# Fitting a minibinder to a fibronectin type-III domain

An arginine stands out in this site, meeting a tyrosine, an asparagine and an isoleucine from a single binder helix. It belongs to the target, a fibronectin type-III domain-containing protein from Sphingobacteriaceae.

Target sequence: MKRLILLVILSSSLYSCGSAGDDPQTEPVLPPAKATLLTPAMNEACTTGTVISDSESRITLKWTASDHTDGYEVNIKNLATGSTVKQPSIKAELEIALLRNTPYSWFVVSRSLKSTDIAQSDTWKFYNAGSGVQAYAPFPAEAVTPVIGQQVAAGTVKLEWRGGDVDNDITGYDVYFGTSRTPGVLSSNLTTSSVNASTAAKTTYYWKVVSKDSRGNSSDSGVFEFSTN

Starting 81-residue binder: DEEEIEELINELVDEVDEIFDESDNFDEFAEALKEVLKEYVEDEELLEVLEKVMEEMKEEGYNKEGLYNFIMIVIPEILSQ

The two are predicted to dock like this:
Amino acid sequence: MKRLILLVILSSSLYSCGSAGDDPQTEPVLPPAKATLLTPAMNEACTTGTVISDSESRITLKWTASDHTDGYEVNIKNLATGSTVKQPSIKAELEIALLRNTPYSWFVVSRSLKSTDIAQSDTWKFYNAGSGVQAYAPFPAEAVTPVIGQQVAAGTVKLEWRGGDVDNDITGYDVYFGTSRTPGVLSSNLTTSSVNASTAAKTTYYWKVVSKDSRGNSSDSGVFEFSTN
Amino acid sequence: DEEEIEELINELVDEVDEIFDESDNFDEFAEALKEVLKEYVEDEELLEVLEKVMEEMKEEGYNKEGLYNFIMIVIPEILSQ
Repeated sequence: MKRLILLVILSSSLYSCGSAGDDPQTEPVLPPAKATLLTPAMNEACTTGTVISDSESRITLKWTASDHTDGYEVNIKNLATGSTVKQPSIKAELEIALLRNTPYSWFVVSRSLKSTDIAQSDTWKFYNAGSGVQAYAPFPAEAVTPVIGQQVAAGTVKLEWRGGDVDNDITGYDVYFGTSRTPGVLSSNLTTSSVNASTAAKTTYYWKVVSKDSRGNSSDSGVFEFSTN
Repeated sequence: DEEEIEELINELVDEVDEIFDESDNFDEFAEALKEVLKEYVEDEELLEVLEKVMEEMKEEGYNKEGLYNFIMIVIPEILSQ
């Protein structure tokens, strides 16, 4: 069975990715189409799939099958730790064991045996539910600008982030900024997702965002870094 | 068992990503990939088939990225029973 399936794949893989245009009988190679994510819904506070243990449940990720695609690569990021996993799938779905009480982001890459082009889906987020009735913390904020490791002109720098909102209940942000990896408070209880910071030339800066909700939960983005010219 | 296969897939994907990033061309990636696959595939006949496919892909003009697409698509089949 396994070897027969591999032989069928081998006969498909003999199609050349780069032969388009040299042979009048060779059809043009079309790139794979972008997948559209289906479940878990964007920003869903996902209930458990199938509970495996106190710490894990099995979640089914689903997306639309895309044209000109021979396989998918599911990219899953634990938003609490920053850890990532890639899982290949030849179907438009994947079952995977994930940590409970944990926020995740995910996207799908479409791949082809006939083309070196790829297509990447949108990135969606969900919260893998755990036990109990506690409200989920906000998704950790993500830096928008400066991007991590960016060099920017000195002076007034706009710090901009994107907050995650499971229940539309983020009430504010605390922003930390400085030259220490444990930066001090720049602004508290912001209702906007940006703030200006003053910078000196040729300096490395660290900043982070703490998202707060109406129930007293919070999430820490982790520390972002940029430097000035 | 399913979790063990998932872990093996993750480990192989991580090693493939590492050698892909370290290699400059098809030949370097293919040689490194052959060595990595020996760690995960006990069936010598399957290894020989995979090596033949890689040589045919080279002859057909695939680049490093084409080989990466191939291996990423077939990993689940290689590691499943």

All structures and binding effects here are predicted by computation, not measured in a laboratory. Each variant is built on and compared with the incumbent, the best design so far, and only improvements carry forward. Residues belong to the binder unless marked as the target's.

## N63Y and F70Y

Problem: Loop residue N63 grazes target T116, and F70 in helix 4 rests against target L113. Is the N63Y/F70Y variant predicted to bind more strongly?

Solution: No, predicted binding is weaker. Y70 keeps its partner and Y63 brushes target D23, but Y62 loses its hydrogen bond to the target L113 backbone. The added bulk may disturb that loop.

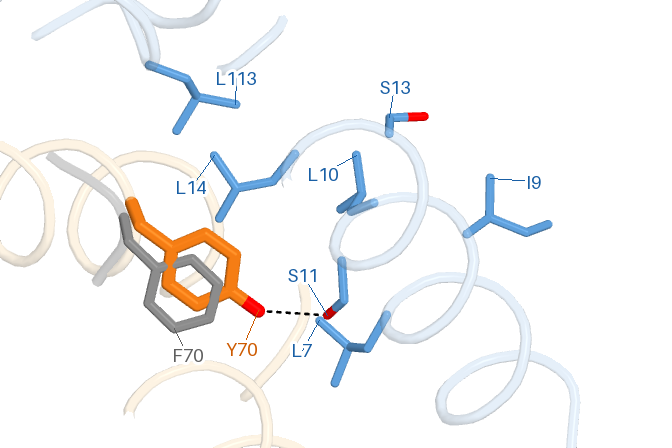
F70Y (old side chain gray, new orange) is shown with target L7, I9, L10, L14 and L113 (blue). Only one of the repeated predictions is pictured each time, with dashes for its possible hydrogen bonds; the text goes by what most predictions agree on, which may be fewer bonds.

## N10V and L50K

Problem: N10 in helix 1 hydrogen-bonds to target Q87, and L50 in helix 3 lies against target L6. Do N10V and L50K cost us anything in binding?

Solution: Yes, much predicted binding is lost, and the binder cannot be placed reliably. Valine's side chain cannot hydrogen-bond, and lysine brings charge to a nonpolar contact; either could be responsible.

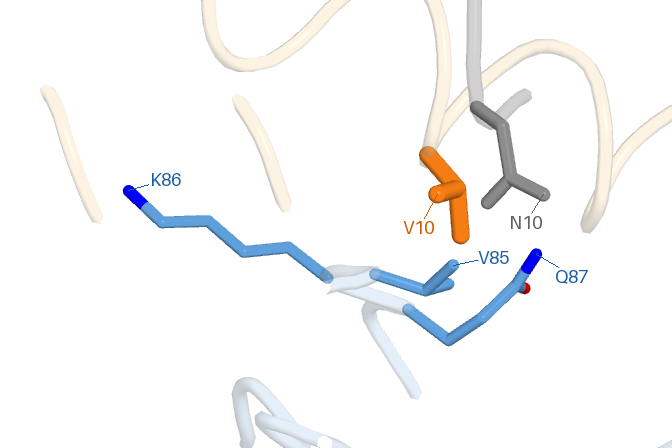
N10V is laid onto the incumbent's pose beside target V85, K86 and Q87.

## E42K and Y62K

Problem: Loop residue E42 has no lasting target contact, while Y62, also in a loop, touches target C17 and hydrogen-bonds to the target L113 backbone. Is binding lower or higher after E42K and Y62K?

Solution: Higher, by prediction, so both substitutions enter the incumbent. K42 finds no steady partner, and K62 only skims target L113 and K114. The contacts do not explain the gain.

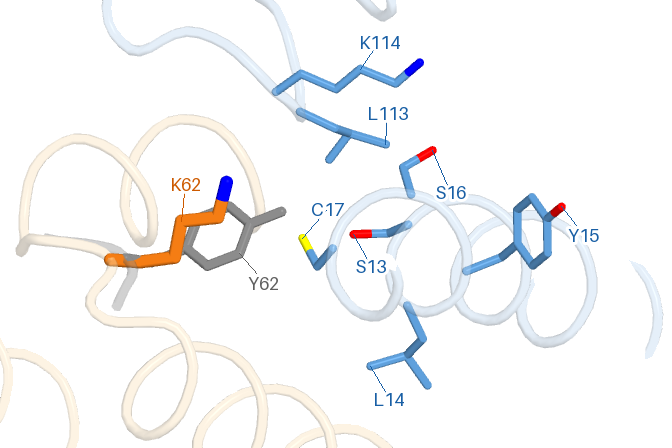
Y62K is shown with target L14, C17, L113 and K114.

## L46Y and E60Q

Problem: Neither L46 nor E60, both in helix 3, consistently touches the target. Would you judge L46Y/E60Q a gain or a loss for binding?

Solution: A large predicted loss, with no dependable model of the complex. The old contacts offer no explanation, though a bulky tyrosine might upset the binder's own packing.

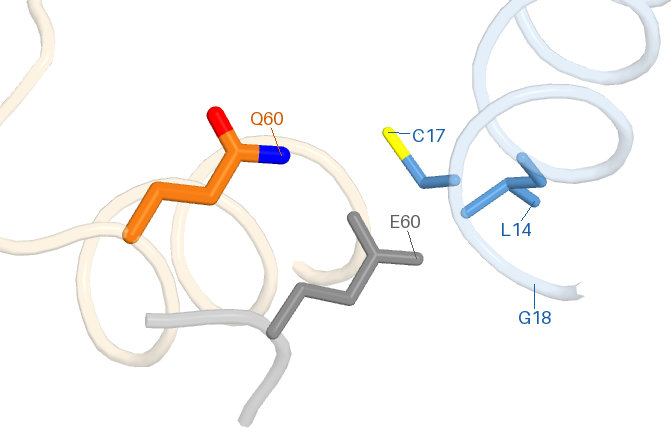
E60Q is laid onto the incumbent's pose beside target L14, C17 and G18.

## E2S, N10Q, K52E and K62Y

Problem: In helix 1, E2 salt-bridges target R58 near the like-charged target E95, and N10 grazes target V85, K86 and Q87. K52 in helix 3 lacks a partner; K62 skims target L113 and K114. Is E2S/N10Q/K52E/K62Y predicted to bind more strongly?

Solution: No, predicted binding is comparable. S2 hydrogen-bonds to target R58, and E52 stays unpaired. Q10 meets target V85 and bonds to the target K86 backbone, while Y62 regains its backbone bond. These additions may offset the lost salt bridge.

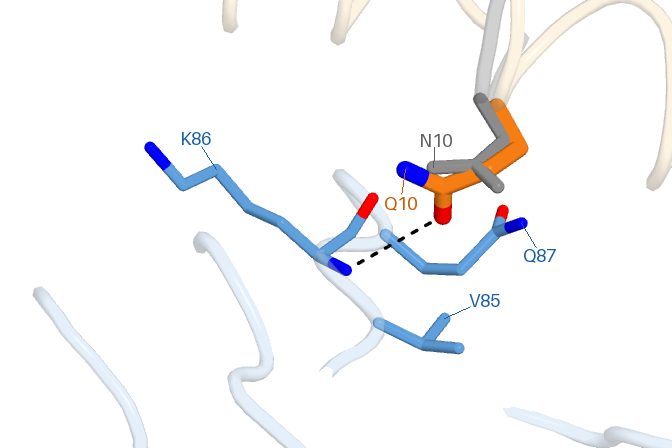
N10Q is shown with target V85, K86 and Q87.

## I9A and N69F

Problem: I9 in helix 1 sits against target P88. N69 in helix 4 hydrogen-bonds to target R111 and the backbone of target S112 and S115. Do I9A and N69F cost us any binding?

Solution: Yes, predicted binding falls sharply, leaving the binder's placement uncertain. Phenylalanine cannot replace asparagine's hydrogen bonds, and alanine offers the proline less surface. Both may contribute.

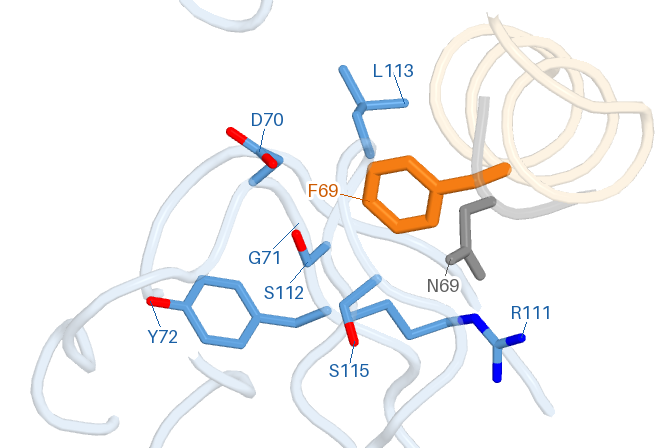
N69F is shown with target R111, S112, L113 and S115.

## E2K, N10Q, S23A and V49E

Problem: E2 pairs with target R58 near target E95, and N10 grazes target V85, K86 and Q87. S23 (loop) and V49 (helix 3) lack steady target contacts. Is binding lower or higher after E2K, N10Q, S23A and V49E?

Solution: Predicted binding is higher, and all four substitutions carry forward. K2 lies along target R58 and salt-bridges target E95, plausibly turning repulsion into attraction. Q10 reaches target V85 and hydrogen-bonds to target Q87 and the target K86 backbone. A23 and E49 stay unpaired. Elsewhere, D43 gains a salt bridge with target R3, and E77 meets target I90. No substitution can be credited alone.

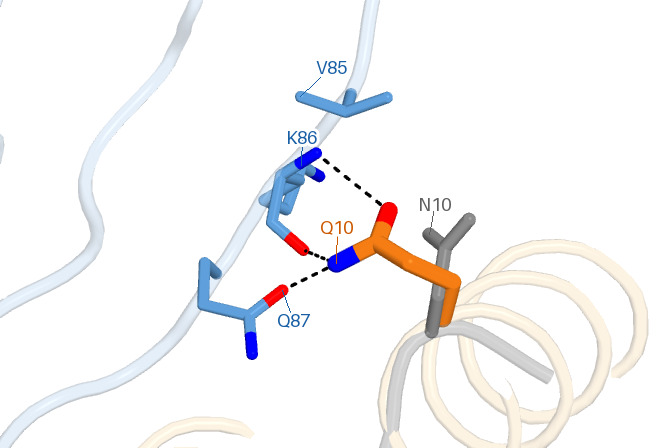
N10Q is shown beside target V85, K86 and Q87.

## I9Y, E45G, E56H and V74Y

Problem: I9 touches target P88. In helix 3, E45 salt-bridges target R3 and E56 leans on target L14; V74 in helix 4 brushes target I9. In your view, is I9Y/E45G/E56H/V74Y a gain or a loss?

Solution: A large computed loss. Y9 covers target Q87 and P88, H56 retains target L14, and Y74 reaches target L6 and L113. However, G45 forfeits the salt bridge, and V13, M72 and E77 lose contacts. The tyrosines may displace their neighbors, and glycine may loosen helix 3.

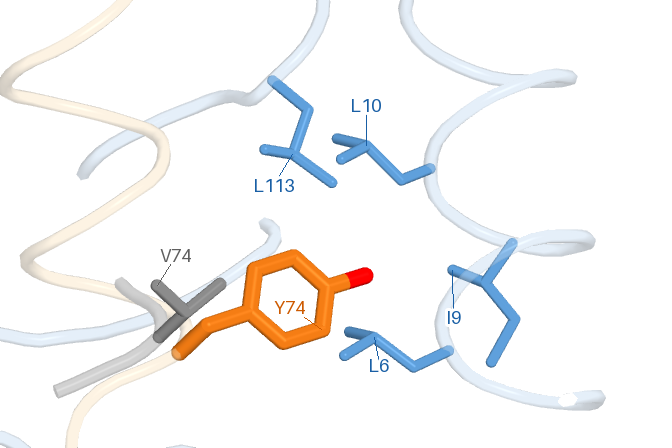
V74Y is shown with target L6, I9, L10 and L113.

## K2W, Q10E, D43E and E49I

Problem: K2 salt-bridges target E95, Q10 hydrogen-bonds to target K86 and Q87, and loop residue D43 pairs with target R3. E49 has no steady partner. Is K2W/Q10E/D43E/E49I predicted to bind more strongly?

Solution: No, predicted binding is far weaker, and no trustworthy arrangement emerges. Possible causes are that tryptophan lacks lysine's charge and that glutamate, unlike glutamine, cannot donate a side-chain hydrogen bond.

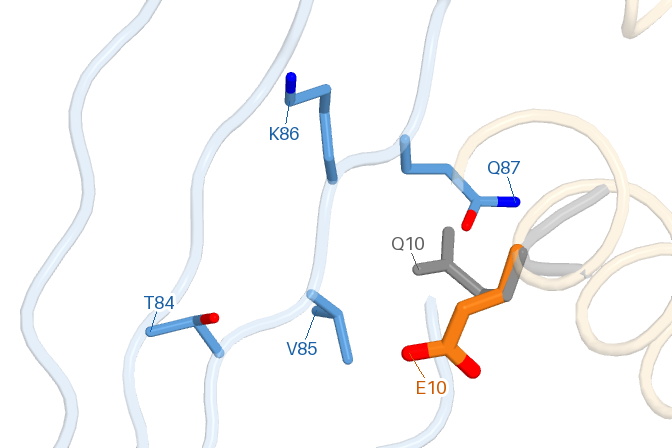
Q10E is laid onto the incumbent's pose beside target V85, K86 and Q87.

## E3Y, I9H, E60I and Y68A

Problem: E3 in helix 1 touches target I52 near the acidic target E56. I9 meets target P88, and E60 now meets target C17. Y68 in helix 4 hydrogen-bonds to target K86 and rests on target R111. Does E3Y/I9H/E60I/Y68A cost us any binding?

Solution: Yes, modelled binding drops. H9 adds a hydrogen bond to target Q87 and I60 keeps its partner, but Y3 and A68 make only glancing contact. F70, M72 and E77 lose contacts too, so looser packing along helix 4 may be responsible.

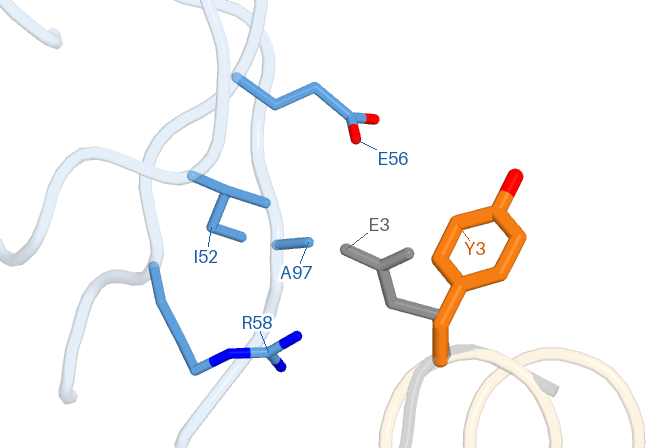
E3Y is shown with target I52, E56, R58 and A97.

## E3L, I9S, D43L and I73L

Problem: E3, I9 and D43 meet target I52, P88 and R3, respectively. I73 in helix 4 nestles among target D70, G71, R111, S112 and L113. Is binding lower or higher after E3L, I9S, D43L and I73L?

Solution: Far lower, by prediction. L73 loses target R111 and S112, suggesting that isoleucine's branching matters. However, L3 also loosens its contact, S9 trades the proline for a hydrogen bond to target Q87, and L43 loses the salt bridge.

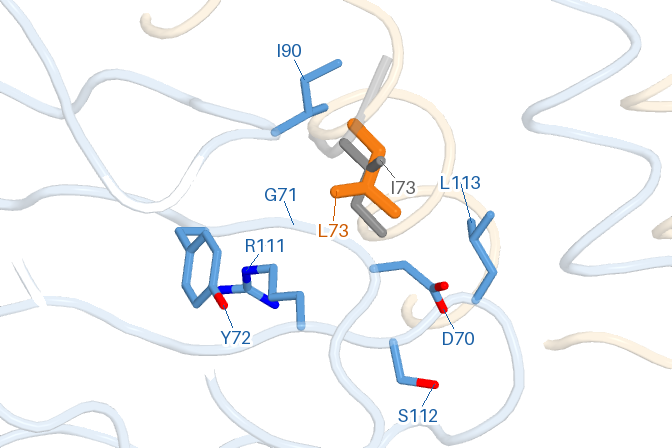
I73L is shown with target D70, G71, R111, S112 and L113.

## I9T and I78A

Problem: I9 rests on target P88, while I78 in helix 4 currently has no stable target contact. Would you call I9T/I78A a gain or a loss?

Solution: Seemingly neither; the prediction is a wash. T9 lies against target Q87 and P88, and A78 stays unengaged. Threonine branches as isoleucine does, which may preserve the fit.

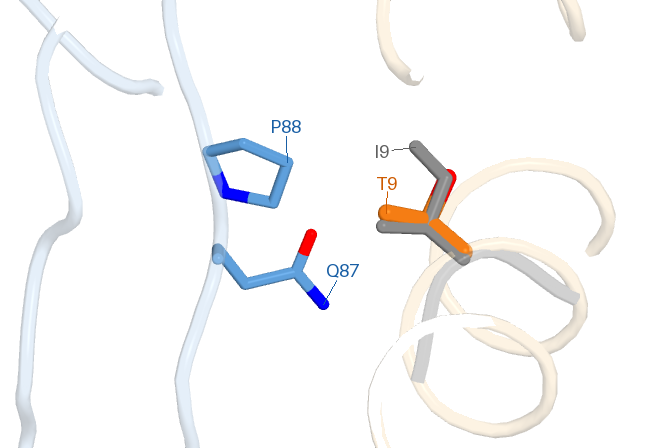
I9T is shown with target Q87 and P88.

## E3G, K62E, N69A and Q81P

Problem: E3 touches target I52, K62 skims target L113 and K114, and N69 hydrogen-bonds to target R111 and S115. Terminal Q81 lacks a partner. Is E3G/K62E/N69A/Q81P predicted to bind more strongly?

Solution: No, it is predicted to bind more weakly. The new residues merely brush the target, D43 loses its salt bridge, and I73 leaves target G71. Removing N69's hydrogen bonds is a plausible contributor.

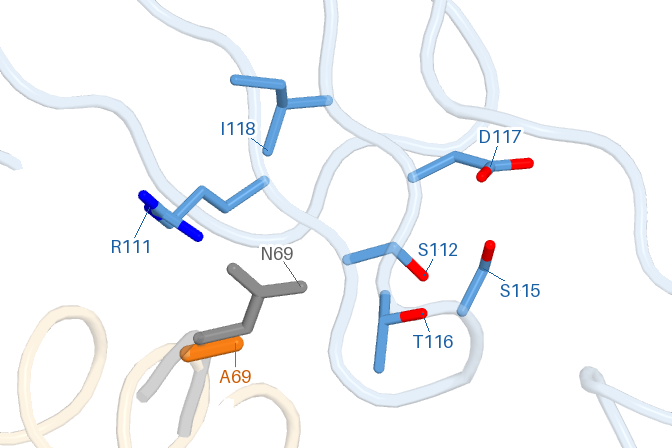
N69A is shown with target R111, S112 and S115.

## V13P, L46I, E60R and F70Y

Problem: V13 in helix 1 sits against target K86 and P88. L46, E60 and F70 touch target L6, C17 and L113, respectively. Does V13P/L46I/E60R/F70Y cost us anything?

Solution: Yes, computed binding declines. P13 and Y70 keep their partners, but I46 disengages and R60 only grazes target L14. Proline may distort helix 1, consistent with K2 and I9 losing their packing against target R58 and P88.

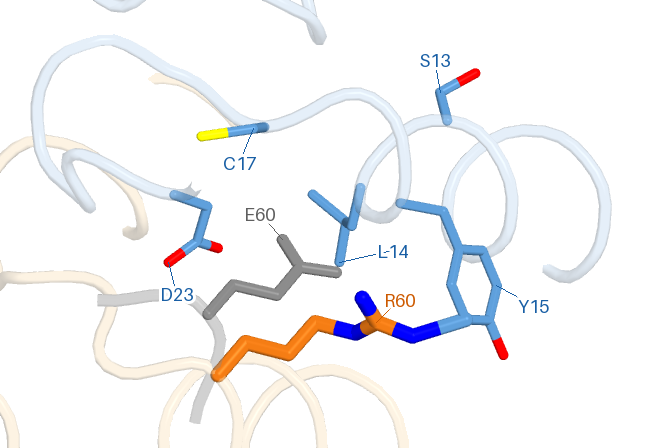
E60R is shown with target L14, C17 and D23.

## D43S, L50I, Y68K and Q81S

Problem: D43 salt-bridges target R3, and Y68 engages target K86 and R111. L50 and Q81 currently lack steady partners. Is binding lower or higher after D43S, L50I, Y68K and Q81S?

Solution: Neither; predicted binding is essentially the same. S43 loses the bridge, K68 sits near the like-charged target R111, I50 stays unengaged, and S81 brushes target M1. New contacts from N69 to target S112 and from M72 to target R111 may compensate.

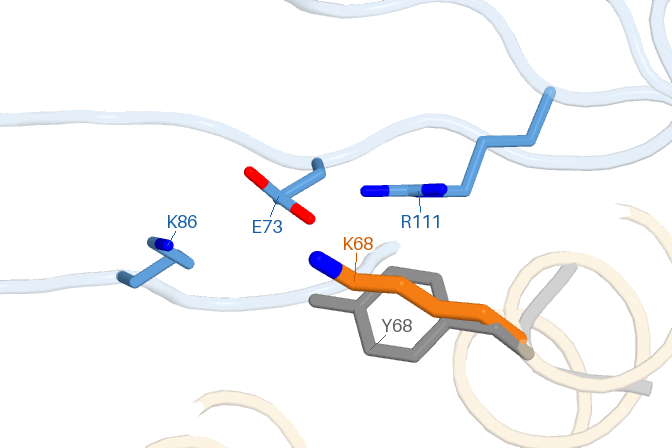
Y68K is shown with target E73, K86 and R111.

## E45K and E49K

Problem: E45 salt-bridges target R3, while E49, a turn along helix 3, has no lasting partner. In your view, is E45K/E49K a gain or a loss?

Solution: A predicted loss. K45 disengages, K49 grazes target L10, and D43 also loses its bridge to target R3. Turning this acidic patch positive probably repels the arginine.

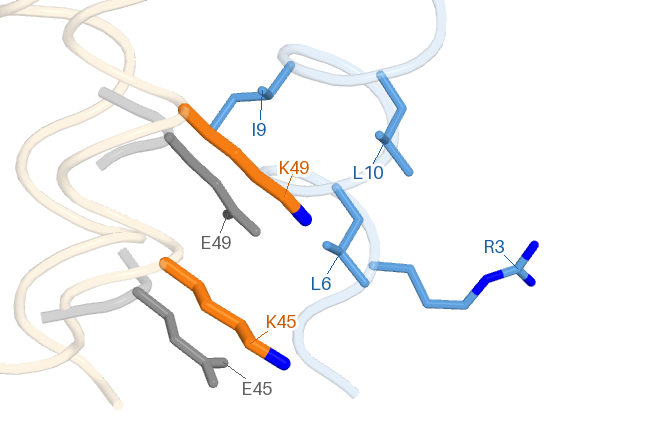
E45K and E49K are shown with target R3, L6, I9 and L10.

## E6D, I73M, I75Y and Q81Y

Problem: E6 in helix 1 salt-bridges target R58 and touches target I96. In helix 4, I73 fills the pocket beside target R111, and I75 meets target P88. Q81 is unpaired. Is E6D/I73M/I75Y/Q81Y predicted to bind more strongly?

Solution: No, predicted binding is much weaker, and the complex is too uncertain to assign contacts. Aspartate may fall short of target R58, while methionine and tyrosine may fit poorly where the isoleucines sit.

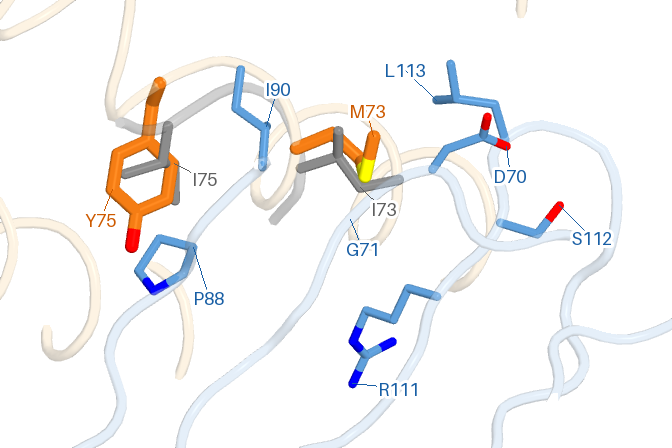
I73M and I75Y are shown with target D70, G71, P88, R111 and L113.

## E56T and I73H

Problem: E56 leans on target L14, and I73 contacts target D70, G71, R111, S112 and L113. Do E56T and I73H cost us any binding?

Solution: Yes, the predicted cost is large. T56 scarcely reaches target L14. H73 picks up target I90 but leaves target G71, R111 and S112, while F70 and M72 lose contacts. A flat, polar ring probably suits this pocket poorly, though E56T may contribute.

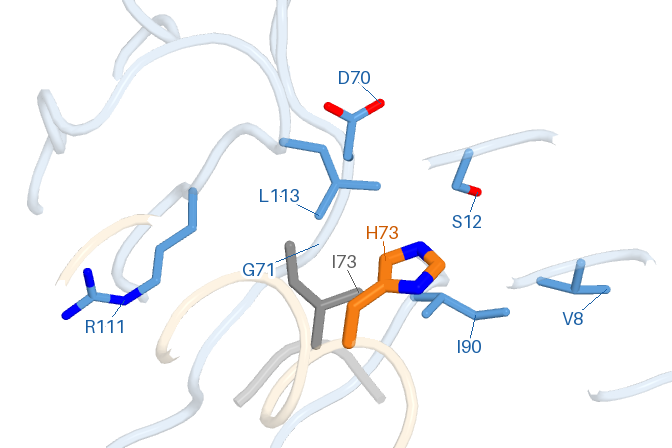
I73H is shown with target D70, G71, I90, R111 and L113.

## What this target wants

The best design carries E2K, N10Q, S23A, E42K, V49E and Y62K, and is predicted to bind far better than the start.

Final sequence: DKEEIEELIQELVDEVDEIFDEADNFDEFAEALKEVLKEYVKDEELLEELEKVMEEMKEEGKNKEGLYNFIMIVIPEILSQ

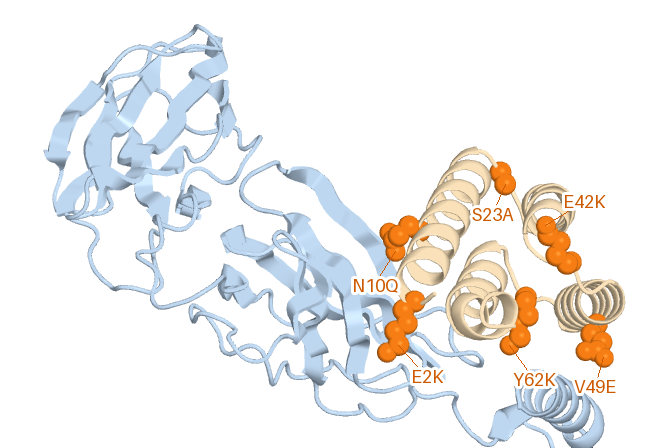
The final complex shows the target in pale blue and the binder in pale orange, with side chains changed from the start as orange spheres.

Because substitutions always come in groups here, preferences at single positions are inferences. On helix 4, the predictions favor asparagine at 69, hydrogen-bonding to target R111 and the nearby backbone, and isoleucine at 73, filling the adjacent pocket. Every variant replacing either fares worse, as do both carrying F70Y. Position 68 can accept lysine, at least alongside other changes.

On helix 1, they favor lysine at 2 facing target E95, glutamate at 6 facing target R58, and a neutral amide at 10 beside target Q87. Isoleucine or threonine at 9 suits target P88, which V13 and I75 also cover. Near target R3, they favor an acid at 45, while the one at 43 appears dispensable.

The predictions argue against proline within helix 1, positive charge facing target R3, and aromatic rings in place of the compact side chains at 9, 69 and 73 to 75.